The target was a secreted protein, or one domain of it: MDLGSVIIAVAGVAGTLGGTFLTQRASERARRREIALLRDQEEGRENLLLRRTCYVEFNRAARQFTTALNKHLHVMRERAVEESDVEALEQAKADHRDRHSEAQMIAPDAVLARMSRVNRALSGVYGQVKRLERGAPEPGETTATAARDQAEIWNLLQAMRAAMRHDLGVTPEAPRPIAAPEPTAAPRPVETPEPIAAPARIPAAEPIAAAEPDGRPERRL

The starting binder was a nanobody, numbered sequentially along its chain: QVQLVESGGGMVQPGGSLRLSCAASGFPLRYSPMSWVRRAPGKGPEWVSTIGTDGTTTYYADSVKGRFTISRDNAKNTLYLQMNSLKPEDTALYYCARARIIEDPELTYDHWGQGTQVTVSS

In silico complex, binder last:
Amino acid sequence: MDLGSVIIAVAGVAGTLGGTFLTQRASERARRREIALLRDQEEGRENLLLRRTCYVEFNRAARQFTTALNKHLHVMRERAVEESDVEALEQAKADHRDRHSEAQMIAPDAVLARMSRVNRALSGVYGQVKRLERGAPEPGETTATAARDQAEIWNLLQAMRAAMRHDLGVTPEAPRPIAAPEPTAAPRPVETPEPIAAPARIPAAEPIAAAEPDGRPERRL
Amino acid sequence: QVQLVESGGGMVQPGGSLRLSCAASGFPLRYSPMSWVRRAPGKGPEWVSTIGTDGTTTYYADSVKGRFTISRDNAKNTLYLQMNSLKPEDTALYYCARARIIEDPELTYDHWGQGTQVTVSS
Repeated sequence: MDLGSVIIAVAGVAGTLGGTFLTQRASERARRREIALLRDQEEGRENLLLRRTCYVEFNRAARQFTTALNKHLHVMRERAVEESDVEALEQAKADHRDRHSEAQMIAPDAVLARMSRVNRALSGVYGQVKRLERGAPEPGETTATAARDQAEIWNLLQAMRAAMRHDLGVTPEAPRPIAAPEPTAAPRPVETPEPIAAPARIPAAEPIAAAEPDGRPERRL
Repeated sequence: QVQLVESGGGMVQPGGSLRLSCAASGFPLRYSPMSWVRRAPGKGPEWVSTIGTDGTTTYYADSVKGRFTISRDNAKNTLYLQMNSLKPEDTALYYCARARIIEDPELTYDHWGQGTQVTVSS
């Protein structure tokens, strides 16, 4: 047996063993990468579903609160407020608060900024509505000023939904920047109303004809 | 069946005091702002005072500020007007009224009581 044959035989065996070992290591790394990719896909799907549910529920609750505020303004103009009207408004407010609190744990900063602007606008209108309901308006507050501010919330909701759609990958374009407060370009003519506590005059309706100082019996309906 | 019934009026000397009450029935008082309005002989109605639904926000006409105090007890469904340092000019028929938030300046109140007479004379 010559030396050249031994060298070739040893080199052949070492090459086969080295090739098999490298193939096993490459196969193990490829399997680990595949498992990691599948894990990342499932985690990404779960995160997307969580955000989508959060956005759907926040949008619903904000729309319902906006609508409840408008309904309450309509009631106050048409009749005395009743317990059921108060309960309905408070339920819509509480539901919106809960959805906003949940969103603060999930929403990215860009979407959360839009949600916070919607929440501040809703809180502002709610404050006006409750002051009007209590008979304690701030100077210049009327059902008309509250209704105007309530109507602007729909524009904030539209901007919020655009940011939500961008975050979910539905639209490729970034949403428009948060708009400045509503311009005065088309204001309704508004006189400075008197507070309820200091009306400019007592209503001009006919005096109560049945009110006699002699103590006549009260008539029931 | 909204009903407002005033009481507590009477005759009193100048500088005296009276406390008016207004019993509400047919609606819970706590959801409505309430007012006192008076009608002096030969004059139109004059707004006196308004109280918000929770009793913390109060408003007074300049002619009664510092002398009159409006209050409410929502549990008893009753409105009050404490009148101190009474003057002959305070002689009037006093009504309680349920306020409604309206944009029409002609319709601020939707219900009135029958009134209670206050007479201040020496």

All structures and binding effects were model predictions, and experiments might show otherwise.

The first candidate carried T53D in CDR2, where Thr53 had packed against target Arg134 and shared a backbone-to-backbone hydrogen bond with it. Introduced into this binder, the mutation was a predicted setback for binding, and the starting design remained the current lead. No reliable pose emerged, but aspartate may have lacked the packing surface that threonine's methyl group supplied.

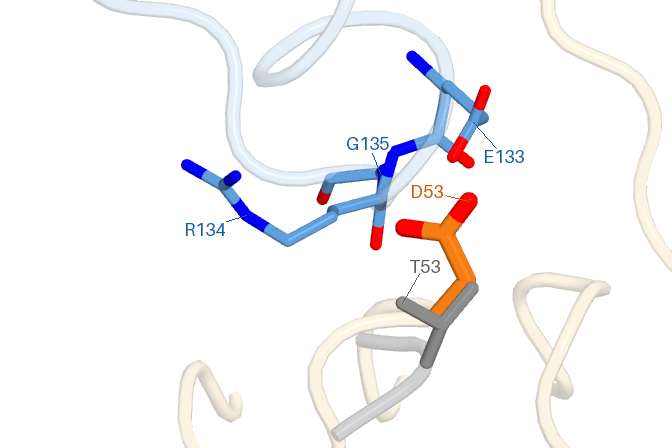
T53D is shown near target Glu133, Arg134 and Gly135, with the old side chain gray, the new one orange and target residues blue. The close-ups each come from a single predicted structure, whose polar contacts are dashed; only those that persist from model to model count as bonds in the text.

L107I altered a CDR3 leucine that had no consistent contact with the target. Against the current lead, this candidate won on predicted affinity and replaced it. In a shifted pose, Ile107 packed against target Pro199 and binder Trp112 against target Pro207, while binder Arg100 lost its hydrogen bond to the backbone of target Glu78. The β-branched side chain may have helped the loop settle against this nonpolar, proline-rich stretch.

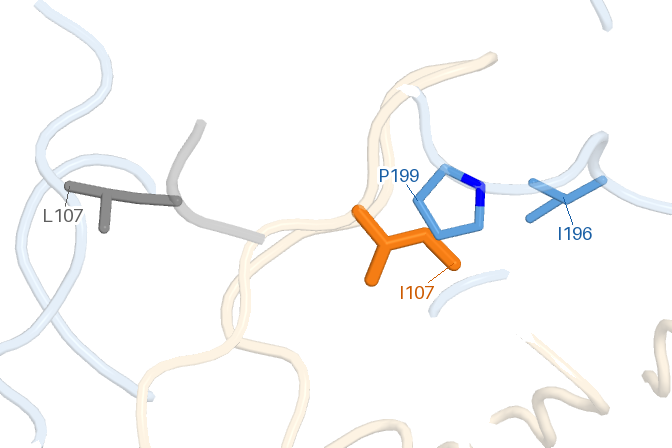
L107I is shown with target Ile196 and Pro199.

R100E reversed the charge of a CDR3 arginine that lay against target Arg77 and Arg79. Incorporating it was predicted to reduce affinity sharply, and it was dropped. The binder could not be placed with confidence, though repulsion between glutamate and those arginines was a plausible cause.

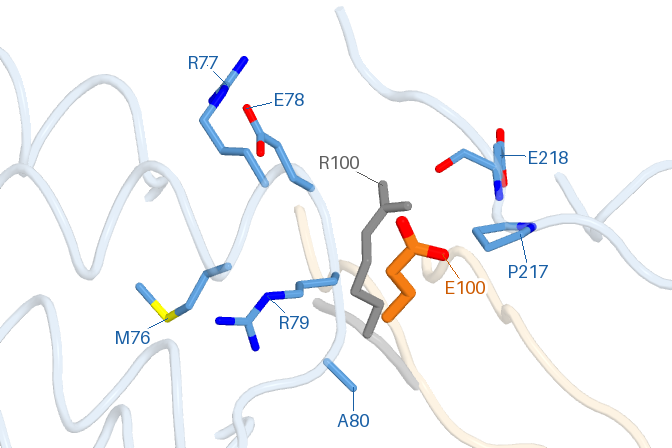
R100E is shown with target Met76 through Ala80.

The next candidate modeled was I101E, at a CDR3 isoleucine that contacted target Met76 and Thr143. It appeared to impair predicted binding severely and was not kept. No dependable pose resulted; a carboxylate was probably costly to bury against methionine.

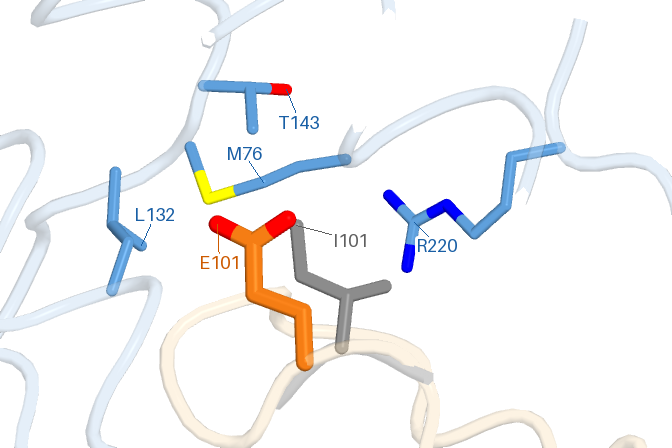
I101E is shown with target Met76, Leu132 and Thr143.

Y31V and R100S together shortened CDR1 Tyr31, which rested on target Glu83 and Val86, and binder Arg100, which rested on target Arg77 and Arg79. Relative to the current lead, computed binding was far worse, and both were discarded. The pose was uncertain, and lost packing at either site could have been responsible.

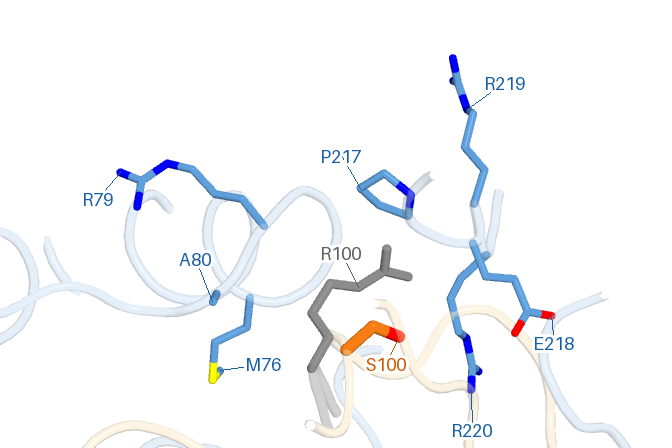
R100S is shown with target Met76, Arg79 and Ala80.

R100Y replaced the same arginine with an aromatic residue, while T108D changed a CDR3 threonine that only grazed target Arg220. In this binder, the pair was a large predicted setback and was not retained. No convincing pose was found. Tyrosine may have been a poor substitute for arginine's flexible reach, but its effect could not be separated from the aspartate's.

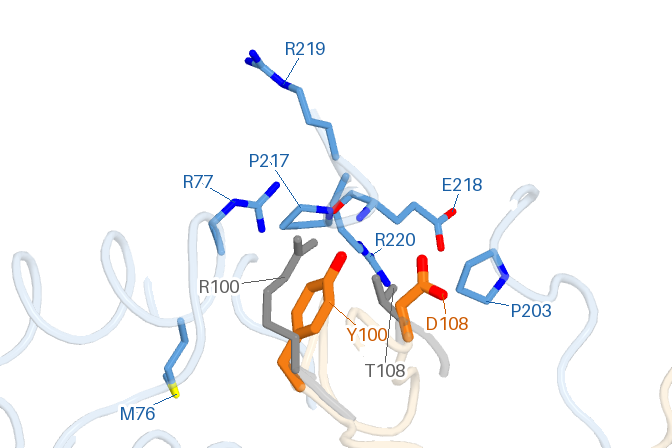
R100Y and T108D are shown with target Met76, Arg77, Pro203 and Arg220.

Y31H put a smaller ring where the binder's tyrosine met target Glu83 and Val86. This candidate lost to the current lead on predicted affinity and was set aside. The pose moved, and His31 hydrogen-bonded to and packed against Glu83 but no longer engaged Val86. The polar contact apparently did not repay the lost nonpolar one.

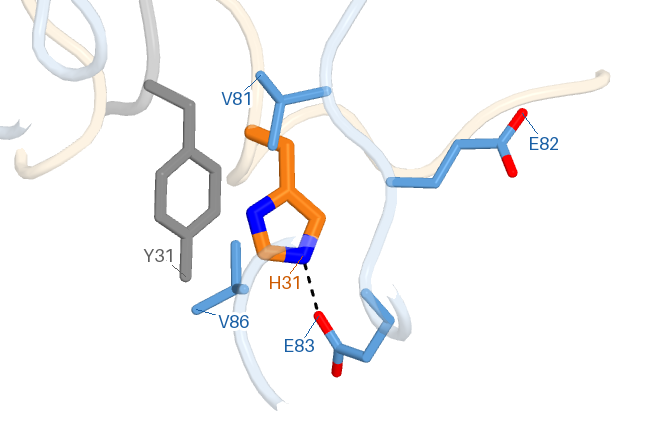
Y31H is shown with target Glu83 and Val86.

Y31V, now alone, removed the ring from that same contact. Incorporating it was expected to reduce affinity greatly, so Tyr31 stayed. No pose was well supported, but the outcome suggested that hydrophobicity without reach was insufficient. Y31V could thus have accounted for the earlier loss in combination with R100S.

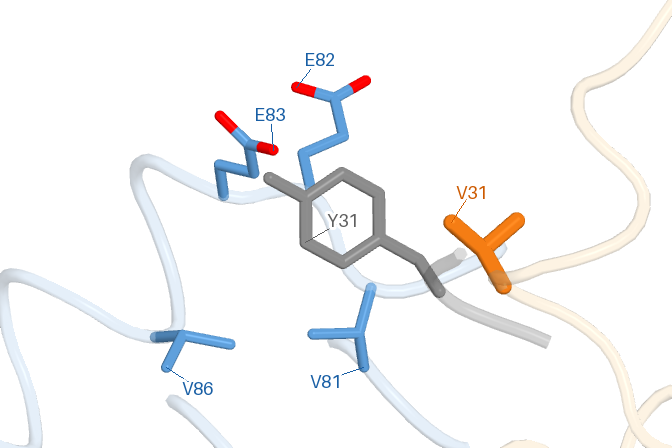
Y31V is shown with target Val81, Glu83 and Val86.

Y31N, a small polar replacement for the same tyrosine, was modeled next. It appeared to weaken predicted binding severely and was rejected. Its pose was unresolved. Since histidine had cost less than valine or asparagine, the site probably preferred a large, flat ring.

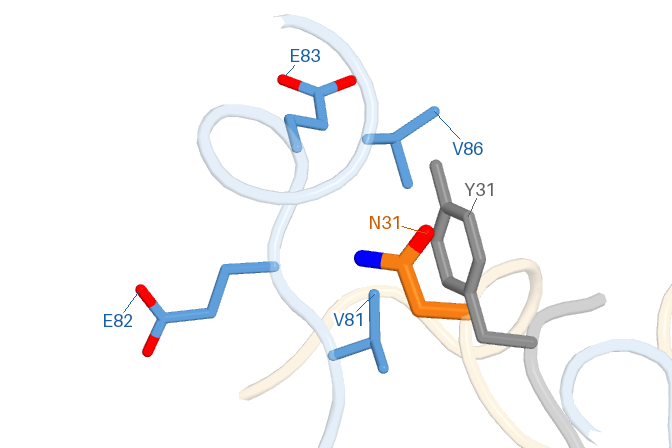
Y31N is shown with target Glu82, Glu83 and Val86.

E106V replaced a CDR3 glutamate in marginal contact with target Arg201. Computed binding was better than that of the current lead, and the mutation was carried forward with L107I. Val106 had no stable partner, but the pose shifted and framework Trp47 packed against target Ile202. The benefit may have been indirect, arising from a change in loop shape.

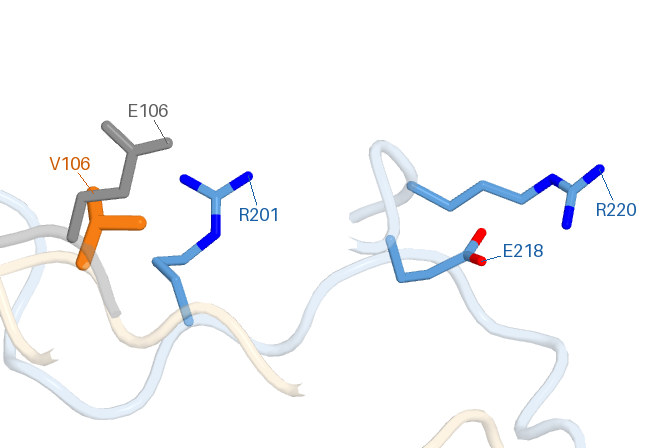
E106V is shown with target Arg201, Glu218 and Arg220.

E103Q and I107Q were combined in CDR3. Glu103 had packed against target Thr142 and hydrogen-bonded to the backbone and side chain of target Thr143, whereas Ile107 now only brushed target Arg201 and Pro203. Introduced together, the mutations were a setback for predicted binding, and neither was kept. In the altered pose, Gln103 scarcely reached Thr142 and Gln107 had no lasting contact. Binder Arg100 also lost contacts with target Met76 and Arg77, as did binder Ile102 with target Pro137. An amide may have held Thr143 less well than a carboxylate, although I107Q could also have contributed.

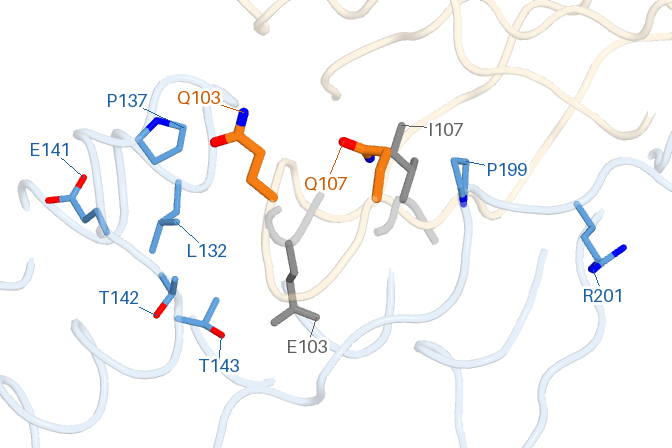
E103Q and I107Q are shown with target Thr142, Thr143, Pro199 and Arg201.

I102Y enlarged a CDR3 residue lying against target Gly135 and Pro137, while E103L removed the carboxylate that engaged target Thr143. Incorporating both was predicted to reduce affinity steeply, leaving the current lead unchanged. The binder shifted, with the Tyr102 backbone hydrogen-bonding to Thr143 and Leu103 finding no steady partner. Binder Arg100 traded contacts with target Met76 and Arg77 for Glu78, and binder Asp104 met target Thr142. Losing Glu103's hydrogen bonds was again a possible cause, though not an isolated one.

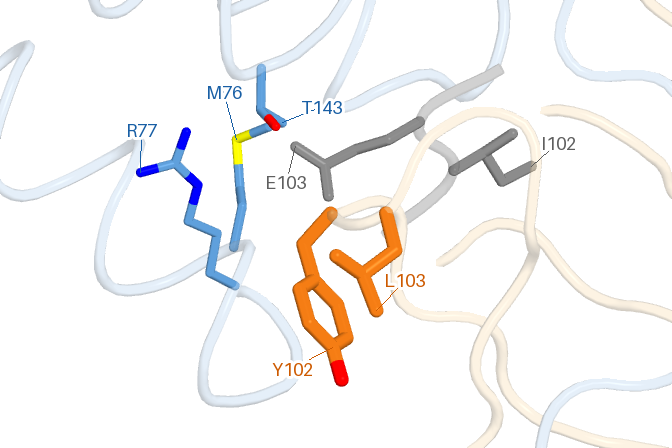
I102Y and E103L are shown with target Met76, Arg77 and Thr143.

P33L was modeled at a CDR1 proline that sat against target Gly135. It appeared to impair computed binding greatly and was dropped. Leu33 reached target Arg134 as well as Gly135, but the pose changed. Binder Ile101 moved from target Met76 to Gly135 and Pro137, and the binder's Ile102 backbone bonded to target Thr143. Binder Trp47 and Arg100 lost their packing against target Ile202 and Arg77, respectively. The bulkier residue may have disturbed a close fit.

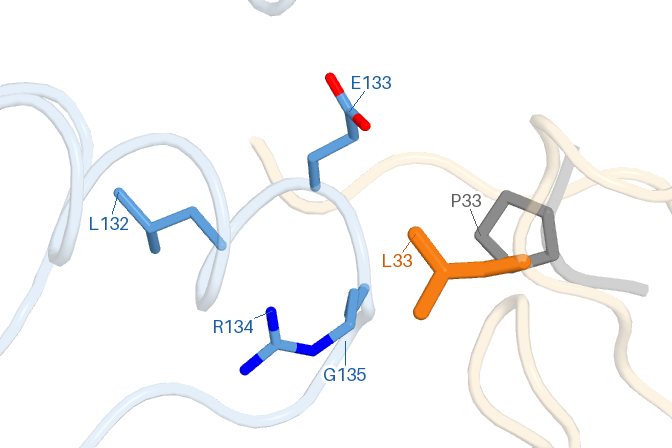
P33L is shown with target Arg134 and Gly135.

P33N placed a polar amide at the same contact with target Gly135. Compared with the current lead, predicted binding was far worse, so proline was retained. No trustworthy pose was obtained. Both replacements pointed to a likely need for proline's compact, rigid ring against the glycine.

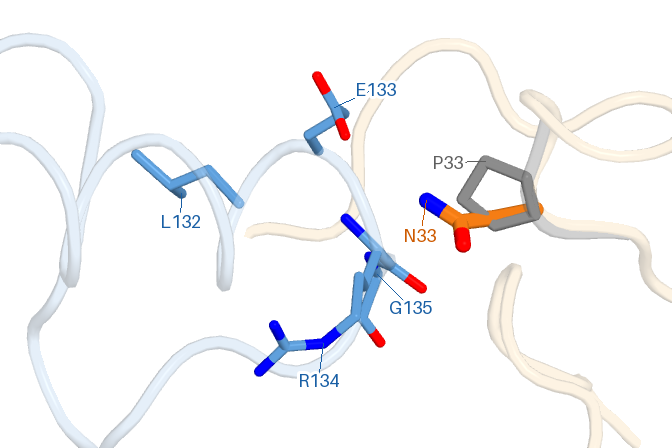
P33N is shown with target Leu132 through Gly135.

P28K changed a CDR1 proline that had no persistent target contact. In this binder, it was a predicted improvement, and the candidate became the current lead. The pose adjusted and Lys28 formed a salt bridge with target Glu83, suggesting that a long cationic side chain could exploit a charge beyond proline's reach.

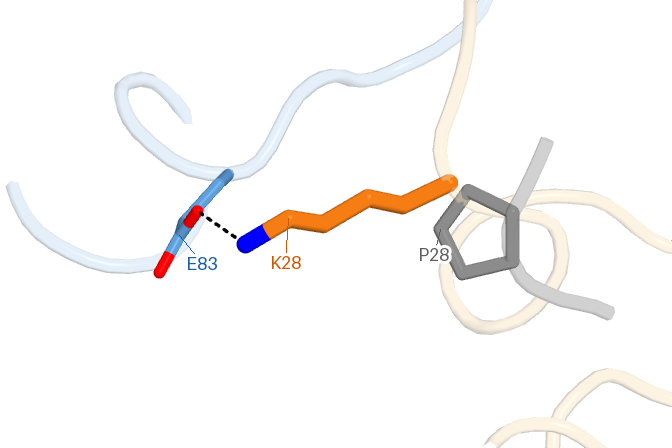
P28K is shown with target Glu83.

A99V and D110E enlarged two CDR3 residues: Ala99 had no regular partner, and Asp110 only skimmed target Ala80. Against the current lead, the candidate won on predicted affinity, and both mutations were kept. Val99 still made no steady contact, but Glu110 packed against target Arg79 and Ala80 and hydrogen-bonded to the Ala80 backbone. In the shifted pose, binder Arg98 met Ala80 and formed a salt bridge with target Glu82, against which binder Tyr31 no longer packed. Binder Arg100 exchanged its hydrogen bond to target Met76 for packing. Glutamate's extra length plausibly helped, although Val99 may also have shaped the loop.

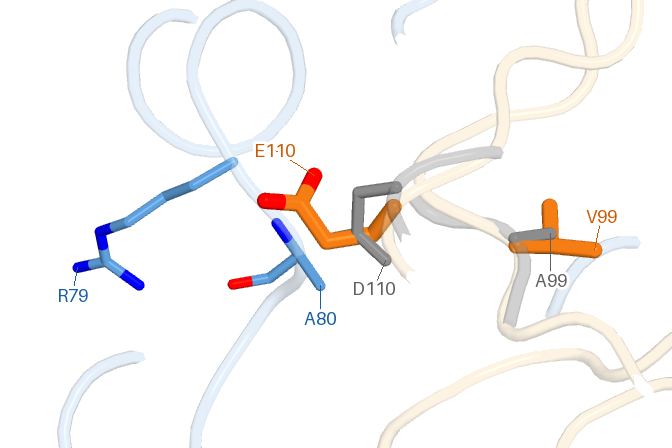
D110E and A99V are shown with target Arg79 and Ala80.

The best design overall combined P28K, A99V, E106V, L107I and D110E, had a confidently modeled interface, and was predicted to bind far better than the start: QVQLVESGGGMVQPGGSLRLSCAASGFKLRYSPMSWVRRAPGKGPEWVSTIGTDGTTTYYADSVKGRFTISRDNAKNTLYLQMNSLKPEDTALYYCARVRIIEDPVITYEHWGQGTQVTVSS

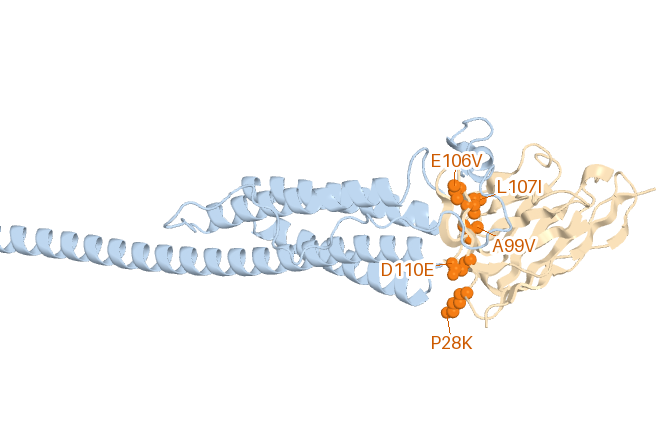
The final complex is shown with the target pale blue, the binder pale orange and side chains that differ from the start as orange spheres.

Against this target, the predictions favored a CDR1 with cationic Lys28 beside target Glu83, aromatic Tyr31 across target Glu83 and Val86, and compact Pro33 on target Gly135, supported by CDR2 Thr53 on target Arg134. In CDR3, they favored long, basic Arg100 along target Met76 through Arg79 and hydrophobic Ile101 against target Met76 and Leu132. Paired mutations gave more tentative support to binder glutamates at 103 and 110, which accepted hydrogen bonds from target Thr143 and Ala80, respectively. Nonpolar, β-branched residues were preferred at binder positions 106 and 107, despite making no steady contact in the final complex. The binder changes to avoid were acidic residues at 53, 100 or 101, smaller side chains at 31, and replacement of Pro33.